User: The target is a ribosomal L7/L12-like protein from Nocardiopsaceae.

Target sequence: MVVAVAGLFDRLLGGSQGPTPLTEEAIDEARLLIAEDKPIQAIKAIREHTGMGLVEAKSVADAIAEGRPVPGAPVANLADRARELRDQDRIADAVRLVATETGMTEDEAARFIGSLD

Starting minibinder: SGEISRLIEEITTEAAKVKQDNIKLIAFILMRLIQRVKDEPVAPELRERLRRSMQNLLNKLRARAPDEELEAAFKSAIGALKAVAEELIRQSQ

Folding the sequences together gives this model.
């Protein structure tokens, strides 16, 4: 339980380790390369997109391969994605998305979604 | 733990009014993390540091403080929470 707290702090505070932020597009490209059994190419792609060091890029690639939350990944688009589902009257899907991505309870996620413009 | 629980609810309420989606999201996540540790036995100094940082964050949210002041208040609260988490890890060793 407490160990997961440290990982979430890294997501909140550590997303700017390279000159260019780790984008969802870069993560998606690395994910595809890892699925093709090309982890070295995934590391290279992460480094090319972000300018981060080899150790940091390997940590990102390893998290993707293991299905763990990606270190330093922004919580990009989460509010926009949740708002879009809510506006489509897909409240349960929006709640599930936010709870899954953040570890909030469903009640907390619903409250967050209700607060969006 | 009663005071921290009240601060969690008050900060969540005020954060819901903030227009900036990222600040709102960070506040909700931070309050969830604090909720998970609020009842753990930690040094009184660490609990008081956490409480004080949360009160300051609440004050800045209520005042509609500039983004720089809000960011500093969030960083202070996150730092206080990290100190609590680190002590809990040491206690478990």
């Amino acid at each position: 339980m407490v160990v997961a707290v440290a990982g979430l702090f890294d997501r909140l505070l550590g997303g700017s380790q390279g000159p260019t932020p780790l984008t969802e597009e870069a993560i998606d490209e690395a994910r595809l390369l890892i699925a093709e059994d090309k982890p070295i190419q995934a590391i290279k792609a992460i480094r090319e997109h972000t300018g981060m060091g080899l150790v940091e890029a390997k940590s990102v690639a390893d998290a993707i391969a293991e299905g763990r939350p990606v270190p330093g990944a922004p919580v990009a688009n989460l509010a926009d994605r949740a708002r879009e589902l809510r506006d489509q009257d897909r409240i349960a899907d929006a709640v599930r998305l936010v709870a899954t991505e953040t570890g909030m309870t469903e009640d907390e996620a619903a409250r967050f979604i209700g607060s969006l413009d | 733990s009663g005071e921290i629980s009240r601060l969690i609810e008050e900060i969540t309420t005020e954060a819901a009014k903030v227009k900036q989606d990222n600040i709102k999201l960070i506040a909700f996540i931070l309050m969830r993390l604090i909720q998970r540790v609020k009842d753990e036995p930690v040094a009184p100094e660490l609990r008081e540091r956490l409480r004080r940082s949360m009160q300051n964050l609440l004050n800045k949210l209520r005042a509609r403080a500039p983004d720089e002041e809000l960011e500093a208040a969030f960083k202070s609260a996150i730092g206080a929470l990290k100190a609590v988490a680190e002590e809990l890890i040491r206690q478990s060793q």

Model: All structures and binding outcomes here are computed predictions, not measurements.

User: Would K24Q, in binder helix 2, count as affinity-maturing?

Model: The starting binder has no reliable placement on the target, so its K24 has no assignable partners. No, the mutation erodes predicted affinity. This design cannot be placed either, leaving the cause unclear.

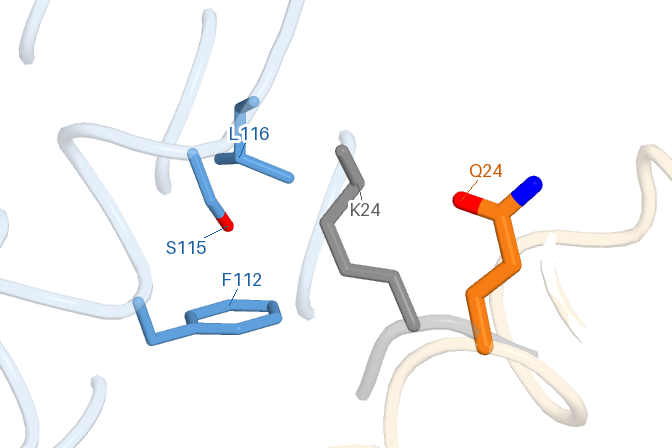
K24Q near target F112, S115 and L116, with the old side chain gray, the new one orange and target residues blue. Only one of the repeated predictions is pictured each time, with dashes for its possible hydrogen bonds; some don't hold up in repeat predictions, and the text doesn't count them.

User: Does I78L, in helix 4, bind better or worse than the start?

Model: The contacts of binder I78 are likewise unknown. Predicted binding improves, making this the current lead. The binder now docks convincingly with the leucine against target F9, whose ring may suit its shape better.

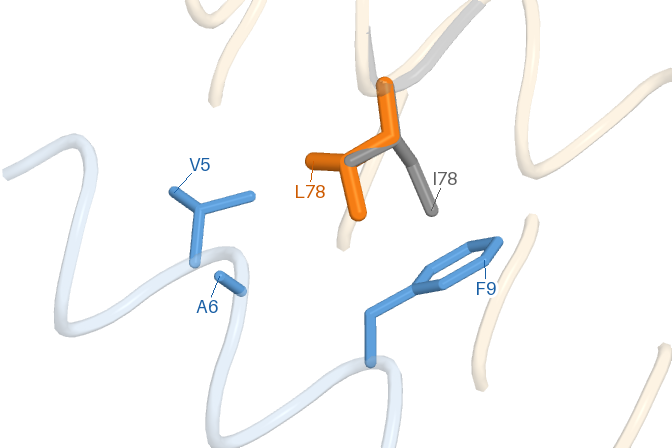
I78L near target V5, A6 and F9, with the old binder overlaid on the new pose.

User: Would E86L, also in helix 4, disrupt binding?

Model: Binder E86 makes no lasting target contact. No, modelled binding looks undisturbed, and the current lead stays. Leucine finds no partner either, although binder I26 gains contact with target L13.

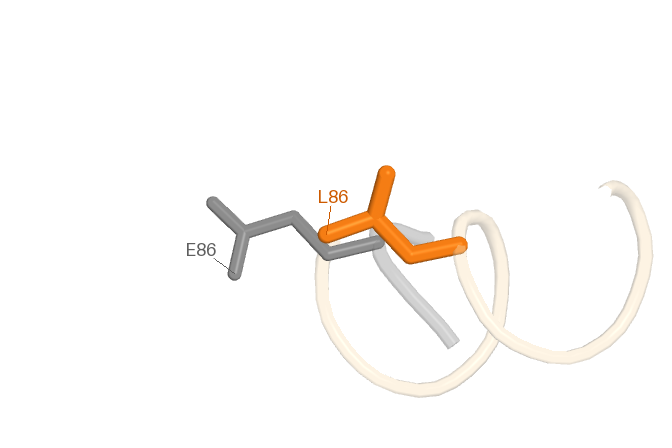
E86L, with no target residue close enough to show.

User: In helix 2, I26 rests on target F9 and L12. Is I26Y an improvement or a liability?

Model: It's a predicted liability. The docking becomes uncertain, perhaps because tyrosine is too bulky for this hydrophobic spot.

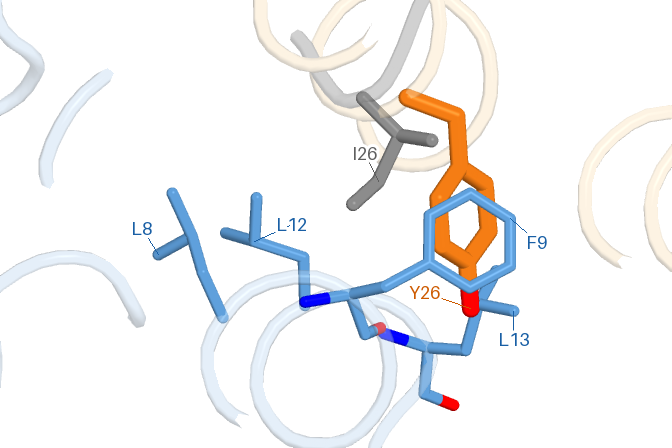
I26Y overlaid on the earlier pose, near target F9, L12 and L13.

User: Nearby, binder F28 sits against target M104, R111 and F112. Would F28I mature affinity?

Model: No, predicted affinity erodes sharply, and no dependable pose remains. The smaller, branched isoleucine probably cannot span those residues as a flat ring does.

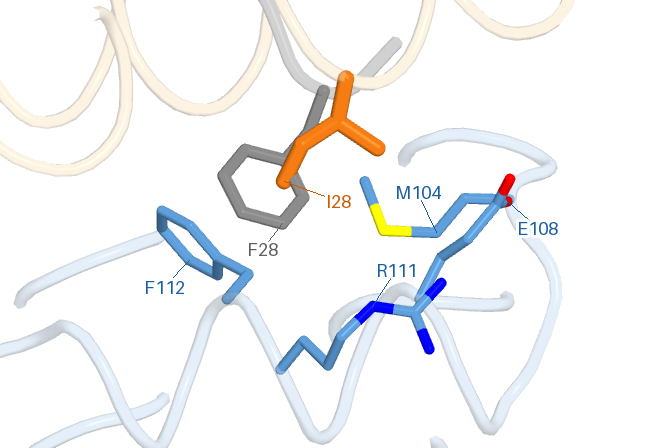
F28I near target M104, R111 and F112.

User: In helix 1, T13 hydrogen-bonds to target R111 and A16 grazes target S115. In helix 2, D21 touches target A79 and pairs with target R83 despite the target's nearby D80, while L25 contacts target L78 and F112. Is T13Q+A16K+D21T+L25D better or worse?

Model: Far worse; predicted binding drops and the binder has no clear placement. Losing a salt bridge and pushing charge into a hydrophobic patch are plausible causes, but neither is isolated.

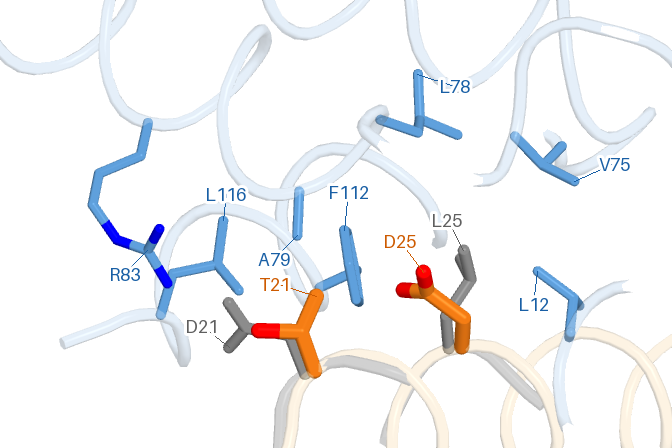
L25D+D21T overlaid on the earlier pose, near target L78, A79, R83 and F112.

User: Would T13Q alone, replacing that hydrogen-bond partner of target R111, disrupt binding?

Model: Yes, predicted binding suffers, though less than with all four mutations. Glutamine only brushes target R111, suggesting the shorter threonine fits the bond better. A new hydrogen bond from binder R32 to the target's G103 backbone apparently fails to compensate.

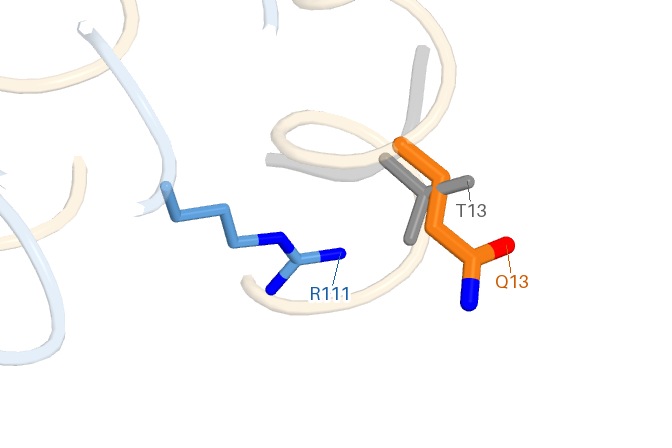
T13Q beside target R111.

User: R32, in helix 2, forms a salt bridge with target E108. Does R32S help or hurt?

Model: It greatly improves predicted binding and becomes the current lead. Serine hydrogen-bonds to target E108 and nestles against target M104, while binder R36 bonds to the target's G103 backbone. A small polar residue may let the helix settle more closely, outweighing the salt bridge.

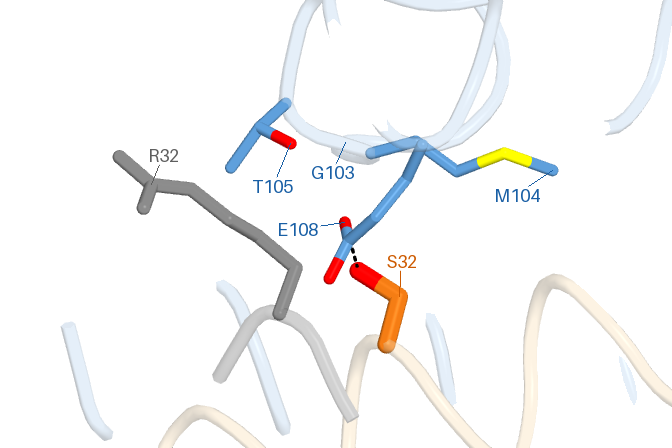
R32S near target G103, M104 and E108.

User: Binder L25 lies against target L78 and F112. Would L25P be affinity-maturing?

Model: No, it erodes computed affinity. Proline keeps target F112 but loses target L78, and it may also strain helix 2.

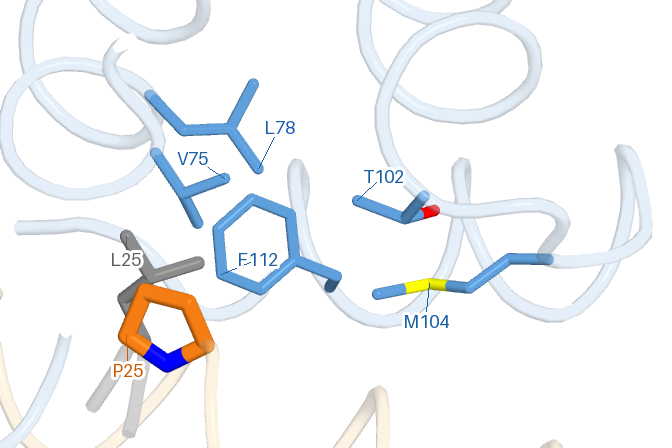
L25P near target L78 and F112.

User: I'm considering ordering A16I+L25I+R36E+K82I. Binder A16 skims target S115, L25 meets target L78 and F112, and R36 in helix 2 contacts target M1 and G103. Helix 4's K82 has no stable partner. Better or worse?

Model: Much worse; predicted binding drops. The isoleucines at 16, 25 and 82 add packing against target S115, V75 and V2, respectively. However, binder position 36 loses its hydrogen bond, and binder T12 and T13 release target R111. Those losses may outweigh the packing, though no single mutation can be blamed.

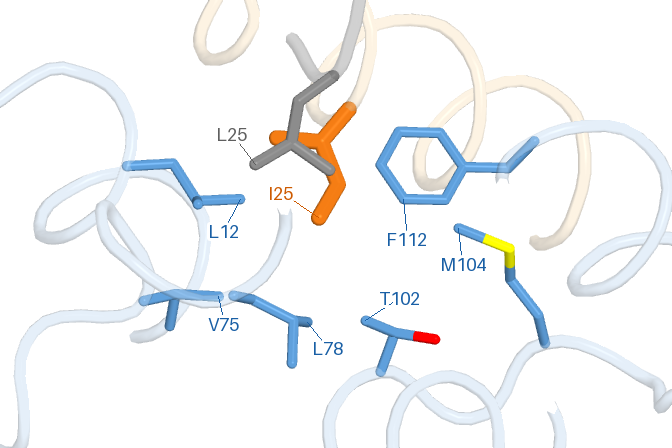
L25I near target V75, L78 and F112.

User: A85, in helix 4, just reaches target V2. Would A85P disrupt binding?

Model: No, predicted binding looks undisturbed, and the current lead is unchanged. The faint contact disappears, suggesting it matters little.

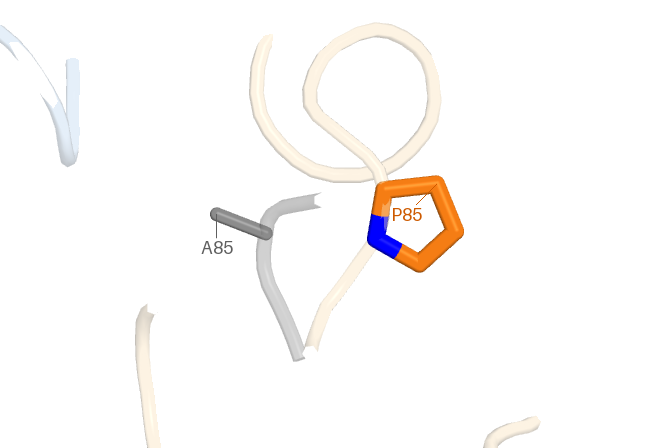
A85P with the old binder overlaid on the new pose and no target residue close enough to show.

User: Binder A16 lightly touches target S115. Is A16N a gain or a liability?

Model: A liability, by prediction. Asparagine presses against target S115 and binder L33 reaches target M1, but binder T13 loses its hydrogen bond to target R111. The larger residue may nudge helix 1 out of position.

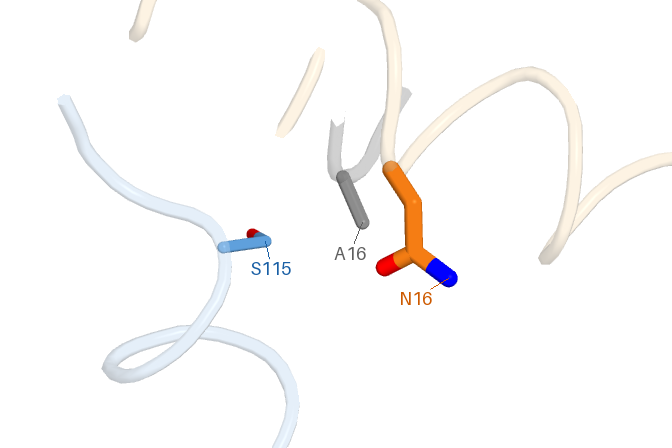
A16N beside target S115.

User: Would I26A+Q35K+F74I+L81W mature affinity? In the current lead, helix 2's Q35 grazes target E108, while I26 and helix 4's F74 and L81 lack consistent target contacts.

Model: Yes, predicted affinity matures, and this becomes the current lead. Binder A26 and I74 both meet target F9 and L13, W81 covers target V5, and K35 forms a salt bridge with target E108. Binder N22, L25 and I29 gain contacts with target A76, L12 and M104, respectively, while K24 leaves target L116. Better hydrophobic fit and charge pairing probably contribute, but the credit belongs to the set.

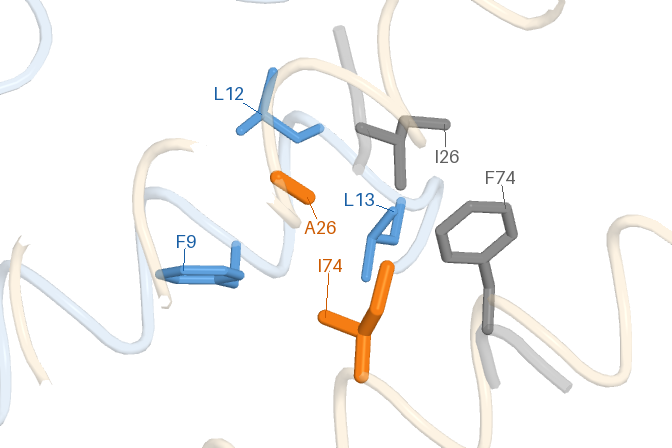
I26A+F74I near target F9, L12 and L13.

User: Is F28Y+I29R+K35Q+L46K better or worse? Binder F28 contacts target M104, R111 and F112; I29 sits among target L8, F9, T102 and M104; K35 pairs with target E108; and helix 3's L46 has no regular partner.

Model: Worse; expected binding drops. The arginine adds hydrogen bonds to the target backbone at T102 and G103, but brings charge into largely hydrophobic surroundings. The tyrosine loses target M104, the salt bridge goes, and binder T13 and N22 lose hydrogen bonds. Any of these could contribute.

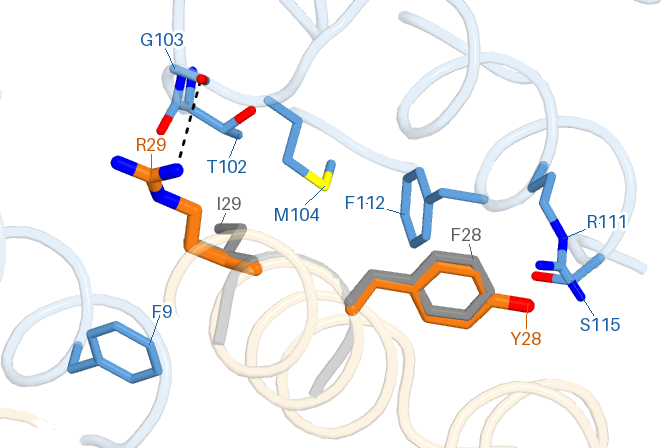
I29R+F28Y near target F9, T102, G103, M104 and F112.

User: Would K24T+L25I+F28Y+S32Y disrupt binding? Binder K24, L25 and F28 all touch target F112, among other residues, and K24 and S32 hydrogen-bond to target S115 and E108, respectively.

Model: Yes, predicted binding is severely disrupted, with no trustworthy pose. Crowding at binder position 32 is one possibility, but four interface positions change together.

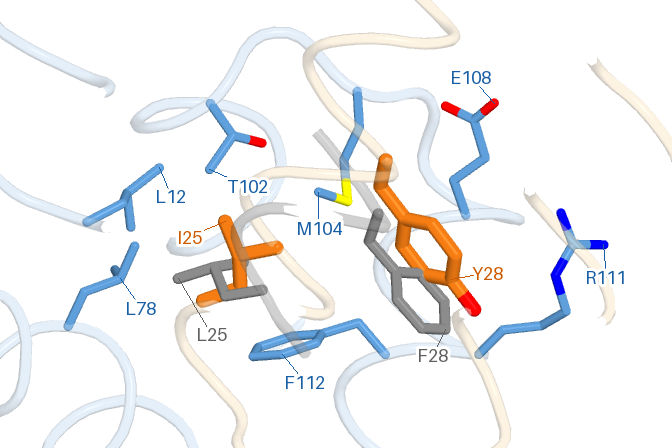
L25I+F28Y near target L78, M104, R111 and F112.

User: E71, in helix 4, brushes target L13. Does E71K improve binding, or is it a liability?

Model: Neither; it's predicted to be neutral and isn't kept. Lysine leans more fully on target L13, but this position seems tolerant of either charge.

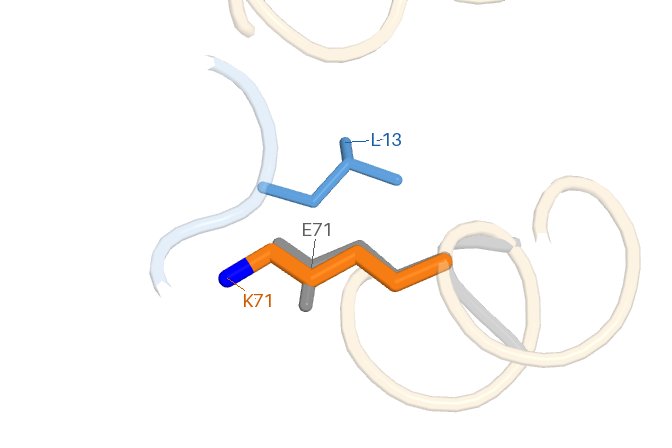
E71K beside target L13.

User: Is T12I+R47V+I74V+I89E affinity-maturing? Binder T12 touches target R111, I74 contacts target F9 and L13, helix 4's I89 skims target V2, and helix 3's R47 has no lasting partner.

Model: No, computed affinity stays flat, so the current lead stands. Binder I12 retains target R111, V74 keeps only target F9, and E89 stays marginal. Binder T13 loses its hydrogen bond while N22 gains packing against target A76. These effects may be small or may cancel.

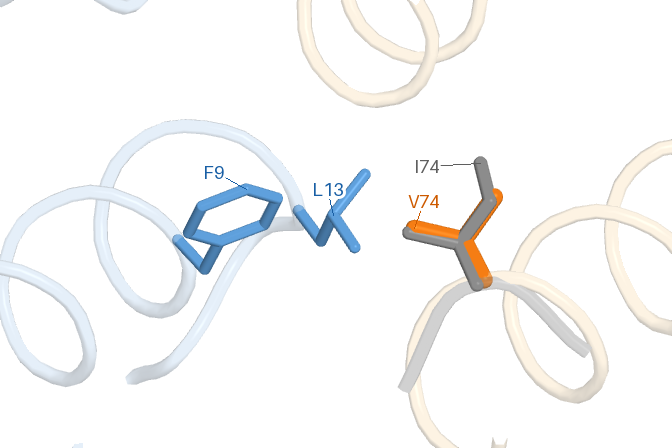
I74V near target F9 and L13.

User: Binder S32 hydrogen-bonds to target E108. Would S32L bind better or worse?

Model: Far worse; predicted binding drops steeply. Leucine contacts target G103 and M104 but cannot make that bond, and binder I29 loses target M104. As with arginine, the site seems to disfavor bulk.

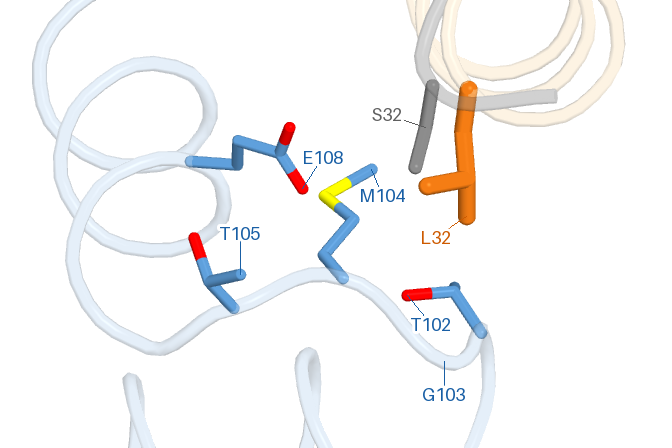
S32L near target G103, M104 and E108.

User: Which design is best overall?

Model: The one carrying I26A+R32S+Q35K+F74I+I78L+L81W, which has a confidently modelled interface and far better predicted binding than the start.

Its sequence: SGEISRLIEEITTEAAKVKQDNIKLAAFILMSLIKRVKDEPVAPELRERLRRSMQNLLNKLRARAPDEELEAAIKSALGAWKAVAEELIRQSQ

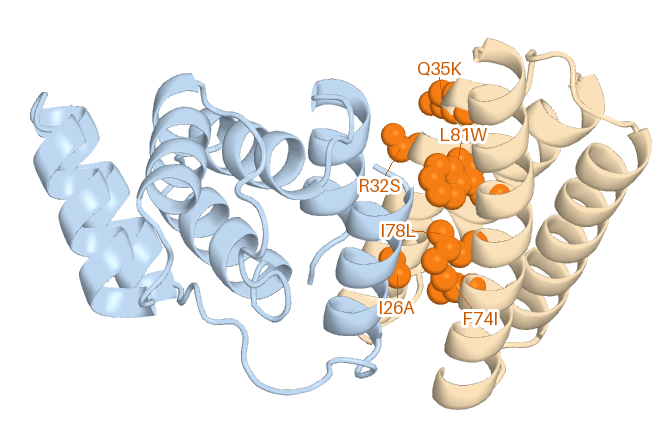
The whole final complex, with the target pale blue, the binder pale orange and side chains that differ from the start as orange spheres.

User: What does this target want from a binder?

Model: The predictions favor a hydrophobic face built from binder helices 2 and 4. Binder L25, aromatic F28 and I29 cover the target patch around M104 and F112. Binder A26, L30, L33, I74, L78 and W81 cover target V5, F9 and L13, with leucine at 78 the only one shown to help by itself.

Around that face, they favor a small polar residue at binder position 32, where serine bonds to target E108, and threonine at 13 facing target R111. Binder K24 bonds to target S115, while D21, K35 and R36 engage target R83, E108 and G103, respectively, though those three are never changed alone.

They disfavor bulk at binder positions 26 and 32, asparagine at 16, proline at 25 and losing the ring at 28. Charge at 25 or 29 is also suspect, on evidence from combined mutations only. The changes at peripheral positions 71, 85 and 86 make little predicted difference.